The nanobody covers a surface of U6 snRNA-associated Sm-like protein LSm3 built mostly from β-strands, with exposed hydrophobic side chains among charged and polar ones.

Target sequence: MADEVEQPPSTNTVEEPLDLIRLSLDERIYVKMRNDRELRGRLHAYDQHLNMILGDVEETVTTVEIDEETYEELYKSTKRNIPMLFVRGDGVVLVAPPLRVG

Starting nanobody: EVQLVESGGGLVQPGGSLRLSCAASGFTDRIFAMAWYRQAPGKGRELVAGIFASGVTHYADSVKGRFTISRDNAKNTLYLQMNSLRPEDTAVYYCAAALNDGSDTMEFDHWGQGTLVTVSS

In silico complex, binder last:
């Protein structure tokens, strides 16, 4: 039985963002931010507050503009590459293994 | 504004040790993370080591086990202890900082002037 009495249950599953992040060190990782901003990059470092250093980052930002005359929603997505980016943990919504551009 | 000033570079023999310092001044309470980069002649800058304000560190594979990054938050000084130096460590070493500007992310856009490390017999 690999049941660890002293360990919190989260160490055997990805229940907290830190568990996934720990497993992703030196690997590529997907990070969703609060402002429809997505980051895909190599995880160089992190801390207990989910602050992260990402390298070779692809950033995708999606914005919505409303036409003042028609009230139609216009979705625009822009991408850029960032050699090194610091990410504040309190802005992180979701972390996951990288999936694809998309 | 934040200013970064490196020191401690010099000529050292292979196998030797050197300690670099980076003194930060100005609005240093806004520093979110600091790092050491290096640039060898004819090459681009590469990350050597980084440290969060929390003390968590990261190292490039080429320096793991030989270099140690640390920060004295009271003095706002970043250090790089370099042991077992090799000729391929010869480079200009730069201190860099990412500042908290209220954004959810920061880029390393504050740099020192650099300090030269030469490893040669």
């Amino acid at each position: 039985m690999a049941d660890e009495v002293e360990q919190p249950p989260s160490t055997n599953t990805v229940e907290e963002p830190l568990d996934l992040i720990r497993l992703s060190l030196d690997e590529r990782i997907y990070v969703k931010m609060r402002n429809d901003r997505e980051l895909r990059g190599r995880l160089h470092a992190y801390d207990q507050h989910l602050n992260m250093i990402l390298g070779d980052v692809e950033e995708t930002v999606t914005t919505v503009e409303i036409d003042e005359e028609t009230y139609e929603e216009l979705y625009k997505s822009t991408k850029r590459n960032i050699p090194m980016l610091f990410v504040r943990g309190d802005g992180v919504v979701l972390v996951a293994p990288p999936l694809r551009v998309g | 504004e934040v200013q970064l000033v490196e020191s401690g570079g010099g000529l050292v023999q292979p196998g030797g040790s050197l300690r670099l310092s980076c003194a930060a001044s100005g609005f240093t309470d806004r520093i979110f993370a600091m790092a050491w980069y290096r640039q060898a002649p004819g090459k681009g800058r590469e990350l050597v080591a980084g440290i969060f304000a929390s003390g968590v560190t990261h190292y490039a594979d080429s320096v793991k086990g030989r270099f140690t990054i640390s920060r004295d938050n009271a003095k706002n000084t970043l250090y790089l202890q370099m042991n077992s130096l090799r000729p391929e460590d010869t480079a200009v070493y730069y201190c860099a900082a990412a500042l908290n500007d209220g954004s959810d992310t920061m880029e390393f856009d504050h740099w020192g002037q650099g300090t030269l490390v030469t490893v040669s017999s």

Every structure and outcome here is computed, and none rests on a binding measurement. Numbering is sequential along each chain and follows no antibody scheme.

At the start, the binder's CDR2 lies over the target's His44 to Asp47 and Ile53, while CDR1 meets Phe86 and Arg88. CDR3 runs along the target's Met84 to Arg88, pairing backbone to backbone. Each trial modifies the current lead, the best design so far.

## Trial 1: Phe32Tyr and Phe52Met

The predicted effect of Phe32Tyr with Phe52Met is favorable for binding. In CDR1, Tyr32 keeps the ring against the target's Phe86 and Arg88 and adds a hydrogen bond to Arg88. In CDR2, the flexible methionine retains the target's Ala45, Tyr46, Asn51, Ile53 and Phe86, though here it misses target Asp47 and Met52. Neither mutation can take sole credit, and both are carried forward.

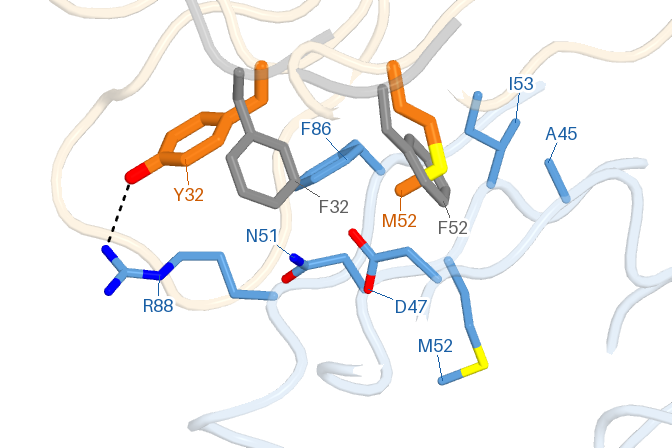
Phe32Tyr and Phe52Met, with old side chains gray, new ones orange, and target residues including Ile53, Phe86 and Arg88 blue. The close-ups each come from a single predicted structure, whose polar contacts are dashed; the text follows the consensus of the predictions, so the two can differ.

## Trial 2: Asp104Gly

Asp104Gly is expected to weaken the complex greatly. This CDR3 aspartate forms a salt bridge with the target's Arg34 and a backbone hydrogen bond with Arg88. The glycine variant cannot be placed reliably on the target, so its contacts are unknown; added backbone freedom may unsettle the loop.

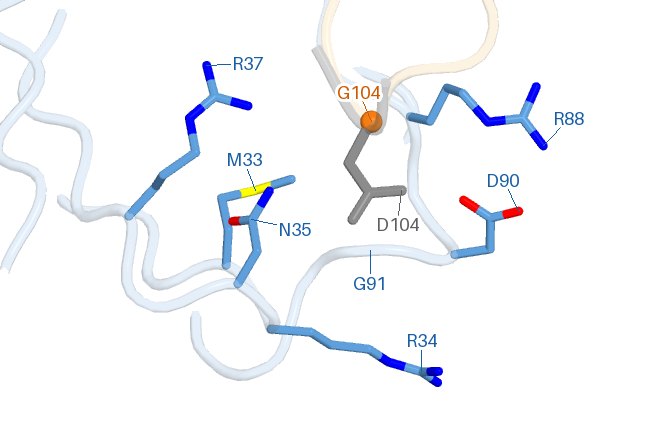
Asp104Gly beside the target's Arg34, Arg88 and Asp90.

## Trial 3: Tyr32Leu and His58Pro

Predicted affinity with Tyr32Leu and His58Pro is essentially unaltered, and the current lead stays. Leu32 touches the target's Phe86 but lets go of Arg88. In CDR2, Pro58 gives up histidine's hydrogen bonds to target His44 and rests against His44 and Ala45. Binder Asp61 gains a salt bridge to target Arg42, so gains may offset losses.

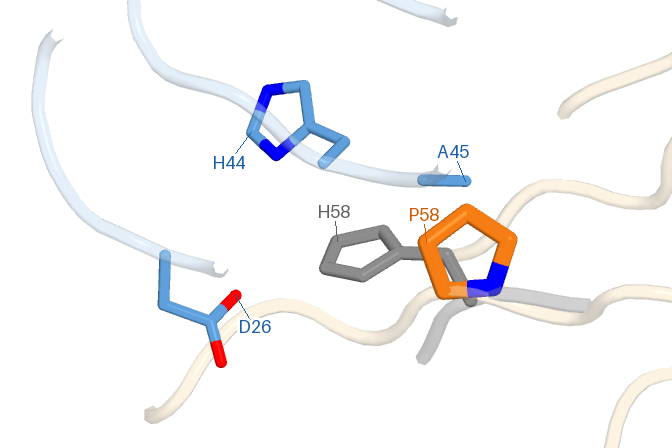
His58Pro beside the target's Asp26, His44 and Ala45.

## Trial 4: Tyr32Phe

Modelled affinity after Tyr32Phe stands below that of the current lead. Without its hydroxyl, the ring keeps the target's Phe86 but loses all contact with Arg88. Binder His58 also loses a hydrogen bond to target His44. The Arg88 loss may not be the whole explanation, since the preceding leucine variant shares it.

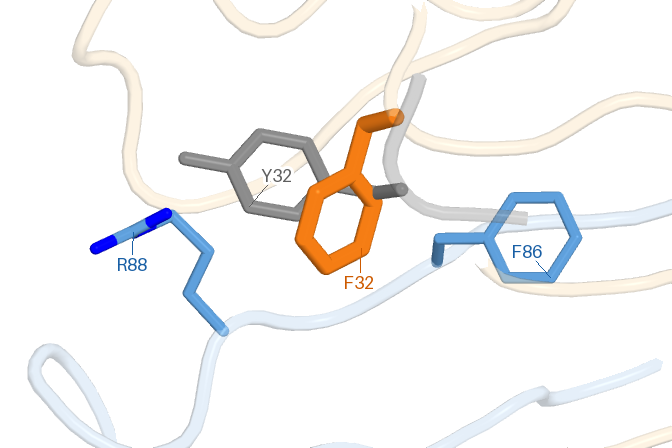
Tyr32Phe with the target's Phe86 and Arg88.

## Trial 5: Thr105Leu

Against the current lead, Thr105Leu loses heavily on predicted affinity. Thr105, in CDR3, hydrogen-bonds to the target's Arg37 and sits against Leu85 and Val87. Leucine keeps those hydrophobic neighbors and adds Met33 and Leu39, but cannot make the bond. The extra nonpolar contact apparently does not replace a small side chain with a hydroxyl.

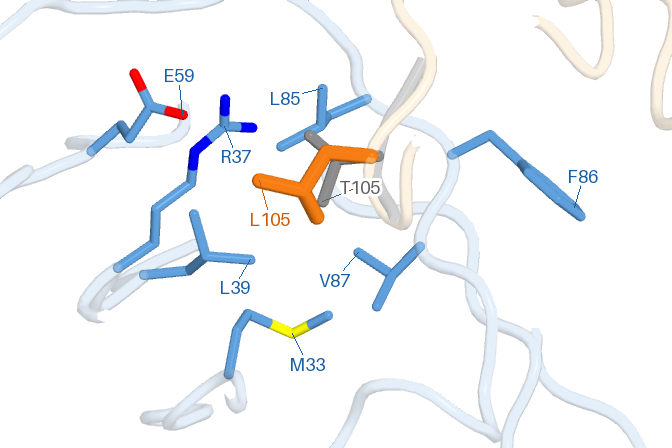
Thr105Leu among the target's Met33, Arg37, Leu39, Leu85 and Val87.

## Trial 6: Thr105Arg

The computed effect of Thr105Arg is unfavorable for binding. Arginine reaches a salt bridge with the target's Glu59, but loses the Arg37 hydrogen bond and the Val87 contact. It also brings positive charge near target Arg37 and Arg80, which probably counts against the new pairing.

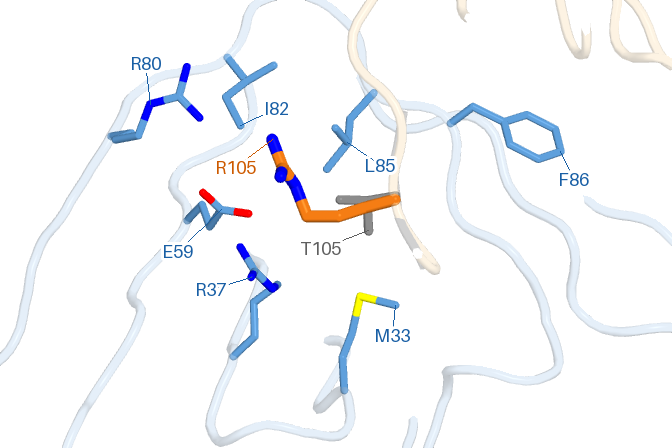
Thr105Arg with the target's Arg37, Glu59 and Arg80.

## Trial 7: Tyr32Trp and Met52Leu

Together, Tyr32Trp and Met52Leu are expected to weaken the complex severely. Trp32 keeps only the target's Phe86. Leu52 holds target Ile53 and Phe86 but no longer reaches Ala45, Tyr46 or Asn51. A shorter, branched chain may fit this patch poorly, although the two mutations cannot be separated.

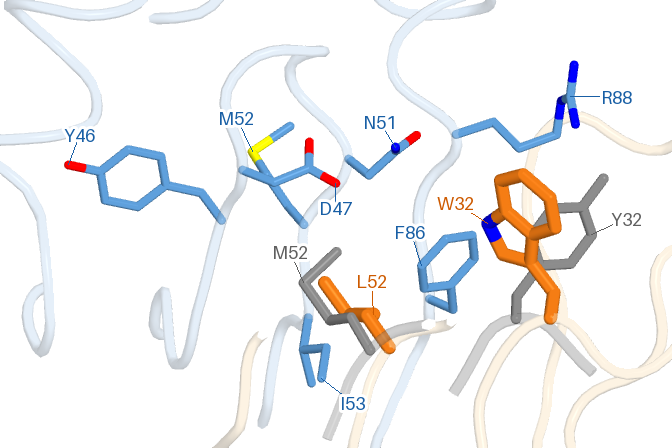
Tyr32Trp and Met52Leu near the target's Asn51, Ile53, Phe86 and Arg88.

## Trial 8: Ala98Tyr

Predicted affinity for Ala98Tyr is badly compromised. Ala98, in CDR3, only grazes the target's Phe86, and the tyrosine variant yields no dependable model of the complex. A plausible reading is that there is no room here for a large ring.

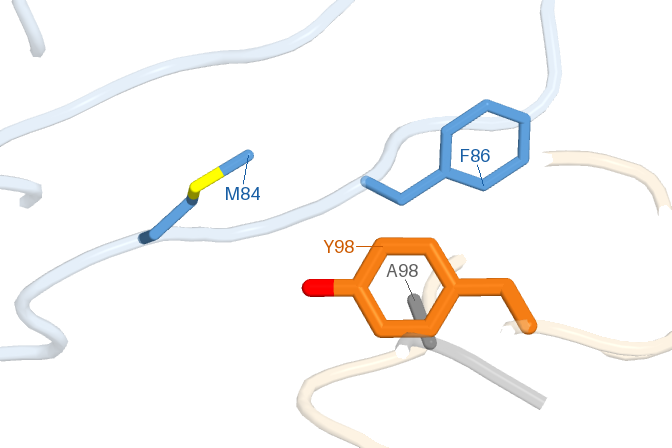
Ala98Tyr beside the target's Met84 and Phe86.

## Trial 9: Met106Ala

Computed affinity after Met106Ala stands above that of the current lead, and the mutation is kept. This CDR3 residue retains its backbone hydrogen bond to the target's Phe86 while shedding side-chain contact with Phe86 and Arg88. Binder Ala33 also eases away from Phe86. These losses do not explain the gain, but they suggest that the backbone pairing needs no large side chain.

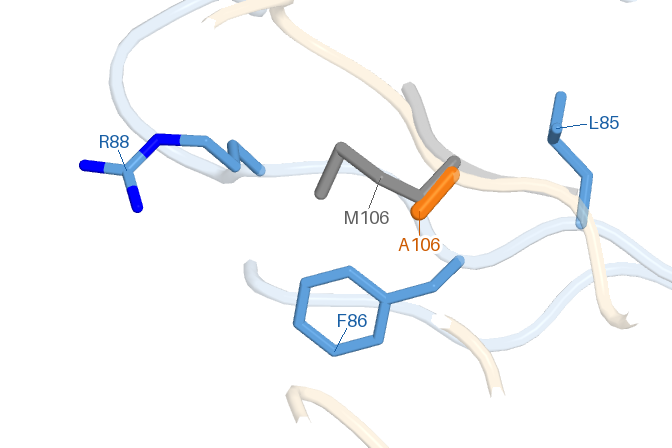
Met106Ala with the target's Leu85, Phe86 and Arg88.

## Trial 10: Thr105Phe

Thr105Phe loses to the current lead on predicted affinity. The ring lies against the target's Arg37 and Leu85, without threonine's hydrogen bond to Arg37 or its contact with Val87. Binder His58 also trades a hydrogen bond to target His44 for contact with Ala45. The missing hydroxyl is again a likely cost.

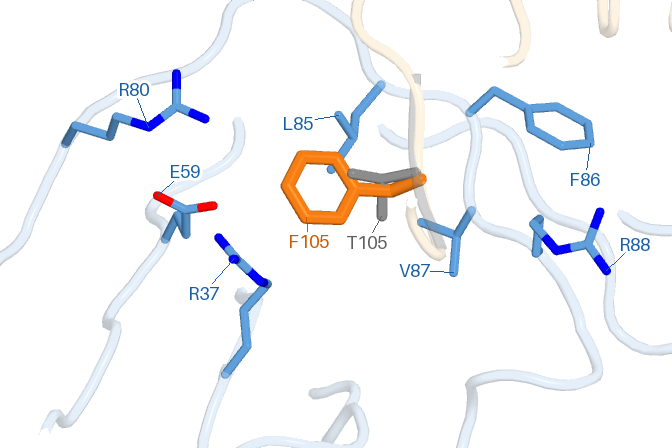
Thr105Phe near the target's Arg37, Leu85 and Val87.

## Trial 11: Ala33Leu and Met52Val

The modelled effect of Ala33Leu with Met52Val is strongly unfavorable for binding. In CDR1, Leu33 makes fuller contact with the target's Ile53 and Phe86 than alanine does. Val52, however, merely brushes target Asp47, leaving methionine's broad patch. That retreat is the likelier cause, though neither mutation is tested alone.

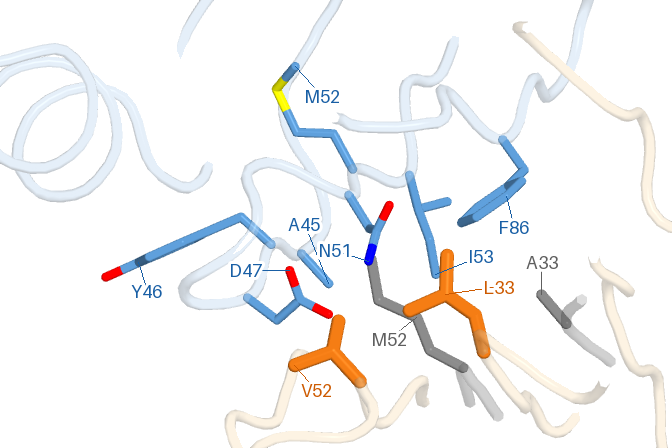
Ala33Leu and Met52Val with the target's Asp47, Ile53 and Phe86.

## Trial 12: Met52Glu

The binder mutation Met52Glu is expected to weaken the complex. Glutamate hydrogen-bonds to the target's Asn51 and touches Phe86, but gives up the rest of the patch and puts a negative charge near Asp47. The salt bridge from binder Lys64 to target Asp26 also disappears. Repulsion and lost hydrophobic cover probably both contribute.

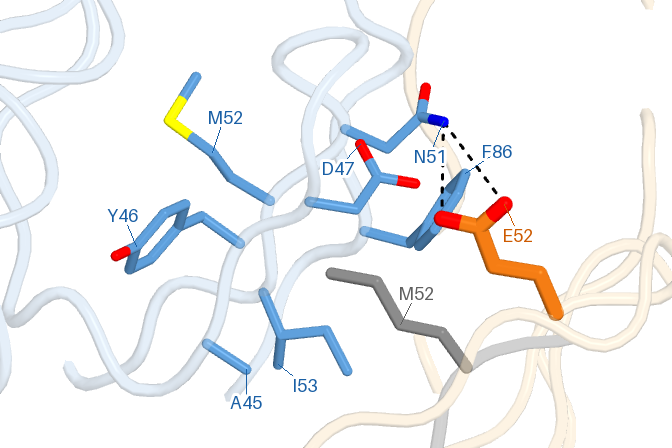
Met52Glu beside the target's Asp47, Asn51 and Phe86.

## Trial 13: His58Gln

With His58Gln, predicted affinity is compromised. Glutamine touches the target's His44 and Ala45 but does not reproduce histidine's hydrogen bonds to His44. The proline variant lacks them too and ties, so the cost may lie in placing a polar group here without a partner.

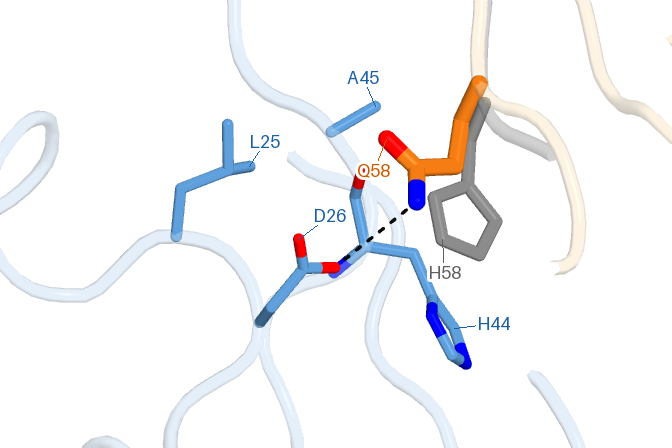
His58Gln near the target's His44 and Ala45.

## Trial 14: Thr105Gly

Predicted affinity after Thr105Gly falls far below that of the current lead. Glycine loses the hydrogen bond to the target's Arg37 and only skims Leu85, Phe86 and Val87. Since larger replacements also fare poorly, threonine seems to supply both a suitable size and a useful hydroxyl.

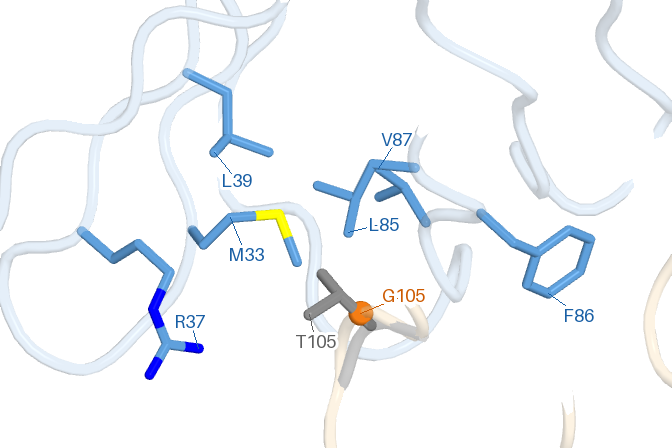
Thr105Gly with the target's Arg37, Leu85, Phe86 and Val87.

## Trial 15: His58Phe

Against the current lead, His58Phe wins on predicted affinity and is carried forward. Phenylalanine forgoes the hydrogen bonds to the target's His44, but stays against that residue and extends to Ala45, Ile53 and Met84. Binder Ser54 and Phe108 gain contact with target Asp47 and Ile53, respectively. Covering this largely hydrophobic surface appears to be worth more than the lost bonds.

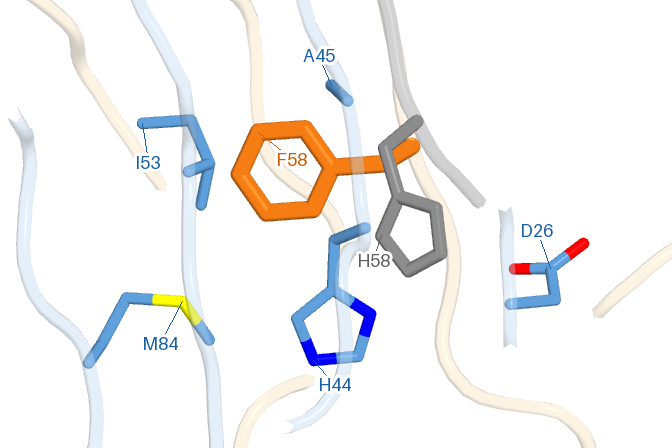
His58Phe among the target's His44, Ala45, Ile53 and Met84.

## Trial 16: Met52Asn

The predicted effect of Met52Asn in the binder is highly unfavorable for binding. Methionine spans the target's Ala45, Tyr46, Asp47, Asn51 and Ile53, whereas asparagine meets only Phe86. Binder Ser54 also leaves target Asp47. Asparagine is uncharged, so short reach and polarity seem enough to spoil the fit.

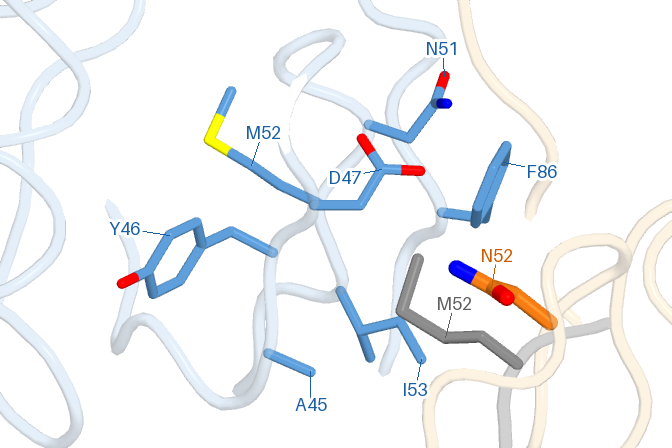
Met52Asn with the target's Ala45, Asp47, Ile53 and Phe86.

## Trial 17: Tyr32Leu

Tyr32Leu alone is expected to leave the strength of the complex about unchanged, and is not adopted. Leucine keeps the target's Phe86 and loses Arg88, while binder Ala33 gains contact with Phe86. Tyrosine's hydrogen bond therefore looks dispensable, perhaps because nearby packing compensates.

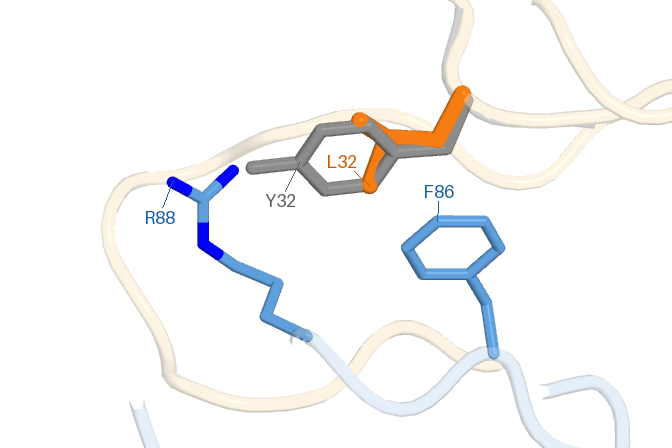
Tyr32Leu beside the target's Phe86 and Arg88.

## Trial 18: Tyr32Leu and Asp104Trp

Computed affinity for Tyr32Leu with Asp104Trp is effectively unaltered, so the current lead stays. Leu32 again keeps only the target's Phe86. Trp104 loses the salt bridge to target Arg34 but lies along Arg34, Asn35, Asp90 and Gly91, preserves the backbone bond to Arg88, and removes a like charge near Asp90. Since Tyr32Leu alone ties, the exchange at 104 appears roughly even.

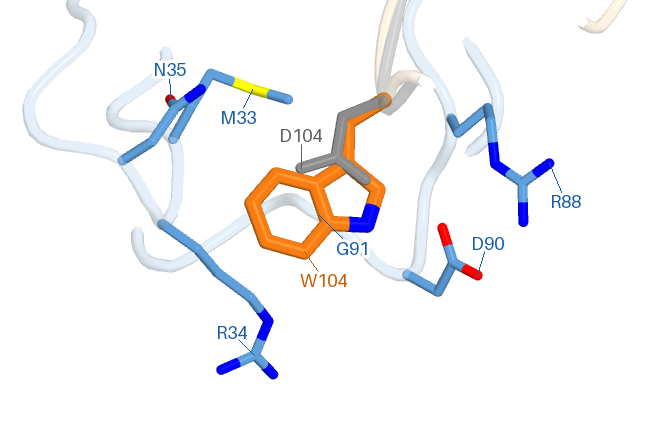
Asp104Trp among the target's Arg34, Asn35, Arg88, Asp90 and Gly91.

## What LSm3 wants from a binder

The best design overall carries Phe32Tyr, Phe52Met, His58Phe and Met106Ala. It is predicted to bind far better than the start, and its interface is modelled with confidence.

Final nanobody: EVQLVESGGGLVQPGGSLRLSCAASGFTDRIYAMAWYRQAPGKGRELVAGIMASGVTFYADSVKGRFTISRDNAKNTLYLQMNSLRPEDTAVYYCAAALNDGSDTAEFDHWGQGTLVTVSS

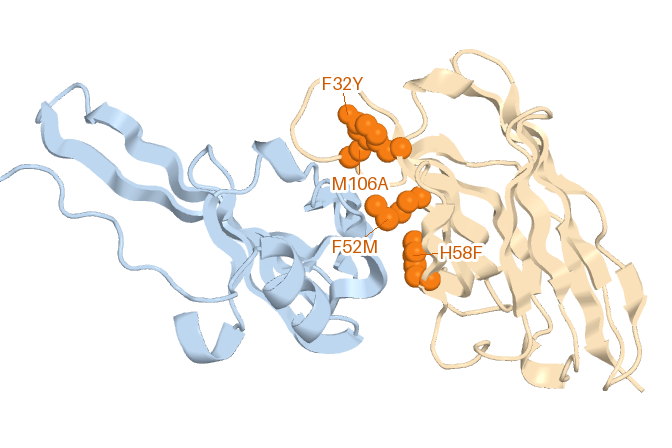
The final complex, with the target pale blue, the binder pale orange, and side chains that differ from the start as orange spheres.

The predictions favor hydrophobic cover of the target's strands by CDR2. Binder position 52 does best with long, unbranched methionine across the target's Ala45 to Asp47, Asn51 and Ile53, and position 58 with phenylalanine reaching from His44 to Met84. In CDR1, tyrosine and leucine at 32 serve about equally beside target Phe86, while phenylalanine does worse for reasons the contacts leave unclear.

In CDR3, they favor backbone pairing from binder positions 104 and 106 to the target's Arg88 and Phe86, with Thr105 between them bonding to target Arg37. Alanine is preferred to methionine at 106, and 104 accepts aspartate or tryptophan. Salt bridges from binder Asp61, Lys64 and Glu107 to target Arg42, Asp26 and Arg80, respectively, also appear in the final model, though no trial isolates their value.

The predictions argue against glycine at binder positions 104 and 105, bulky or positive replacements for Thr105, a large ring at 98, glutamine at 58, and polar or acidic side chains at 52. Branched side chains at 52 also look unfavorable, although they appear only in paired mutations.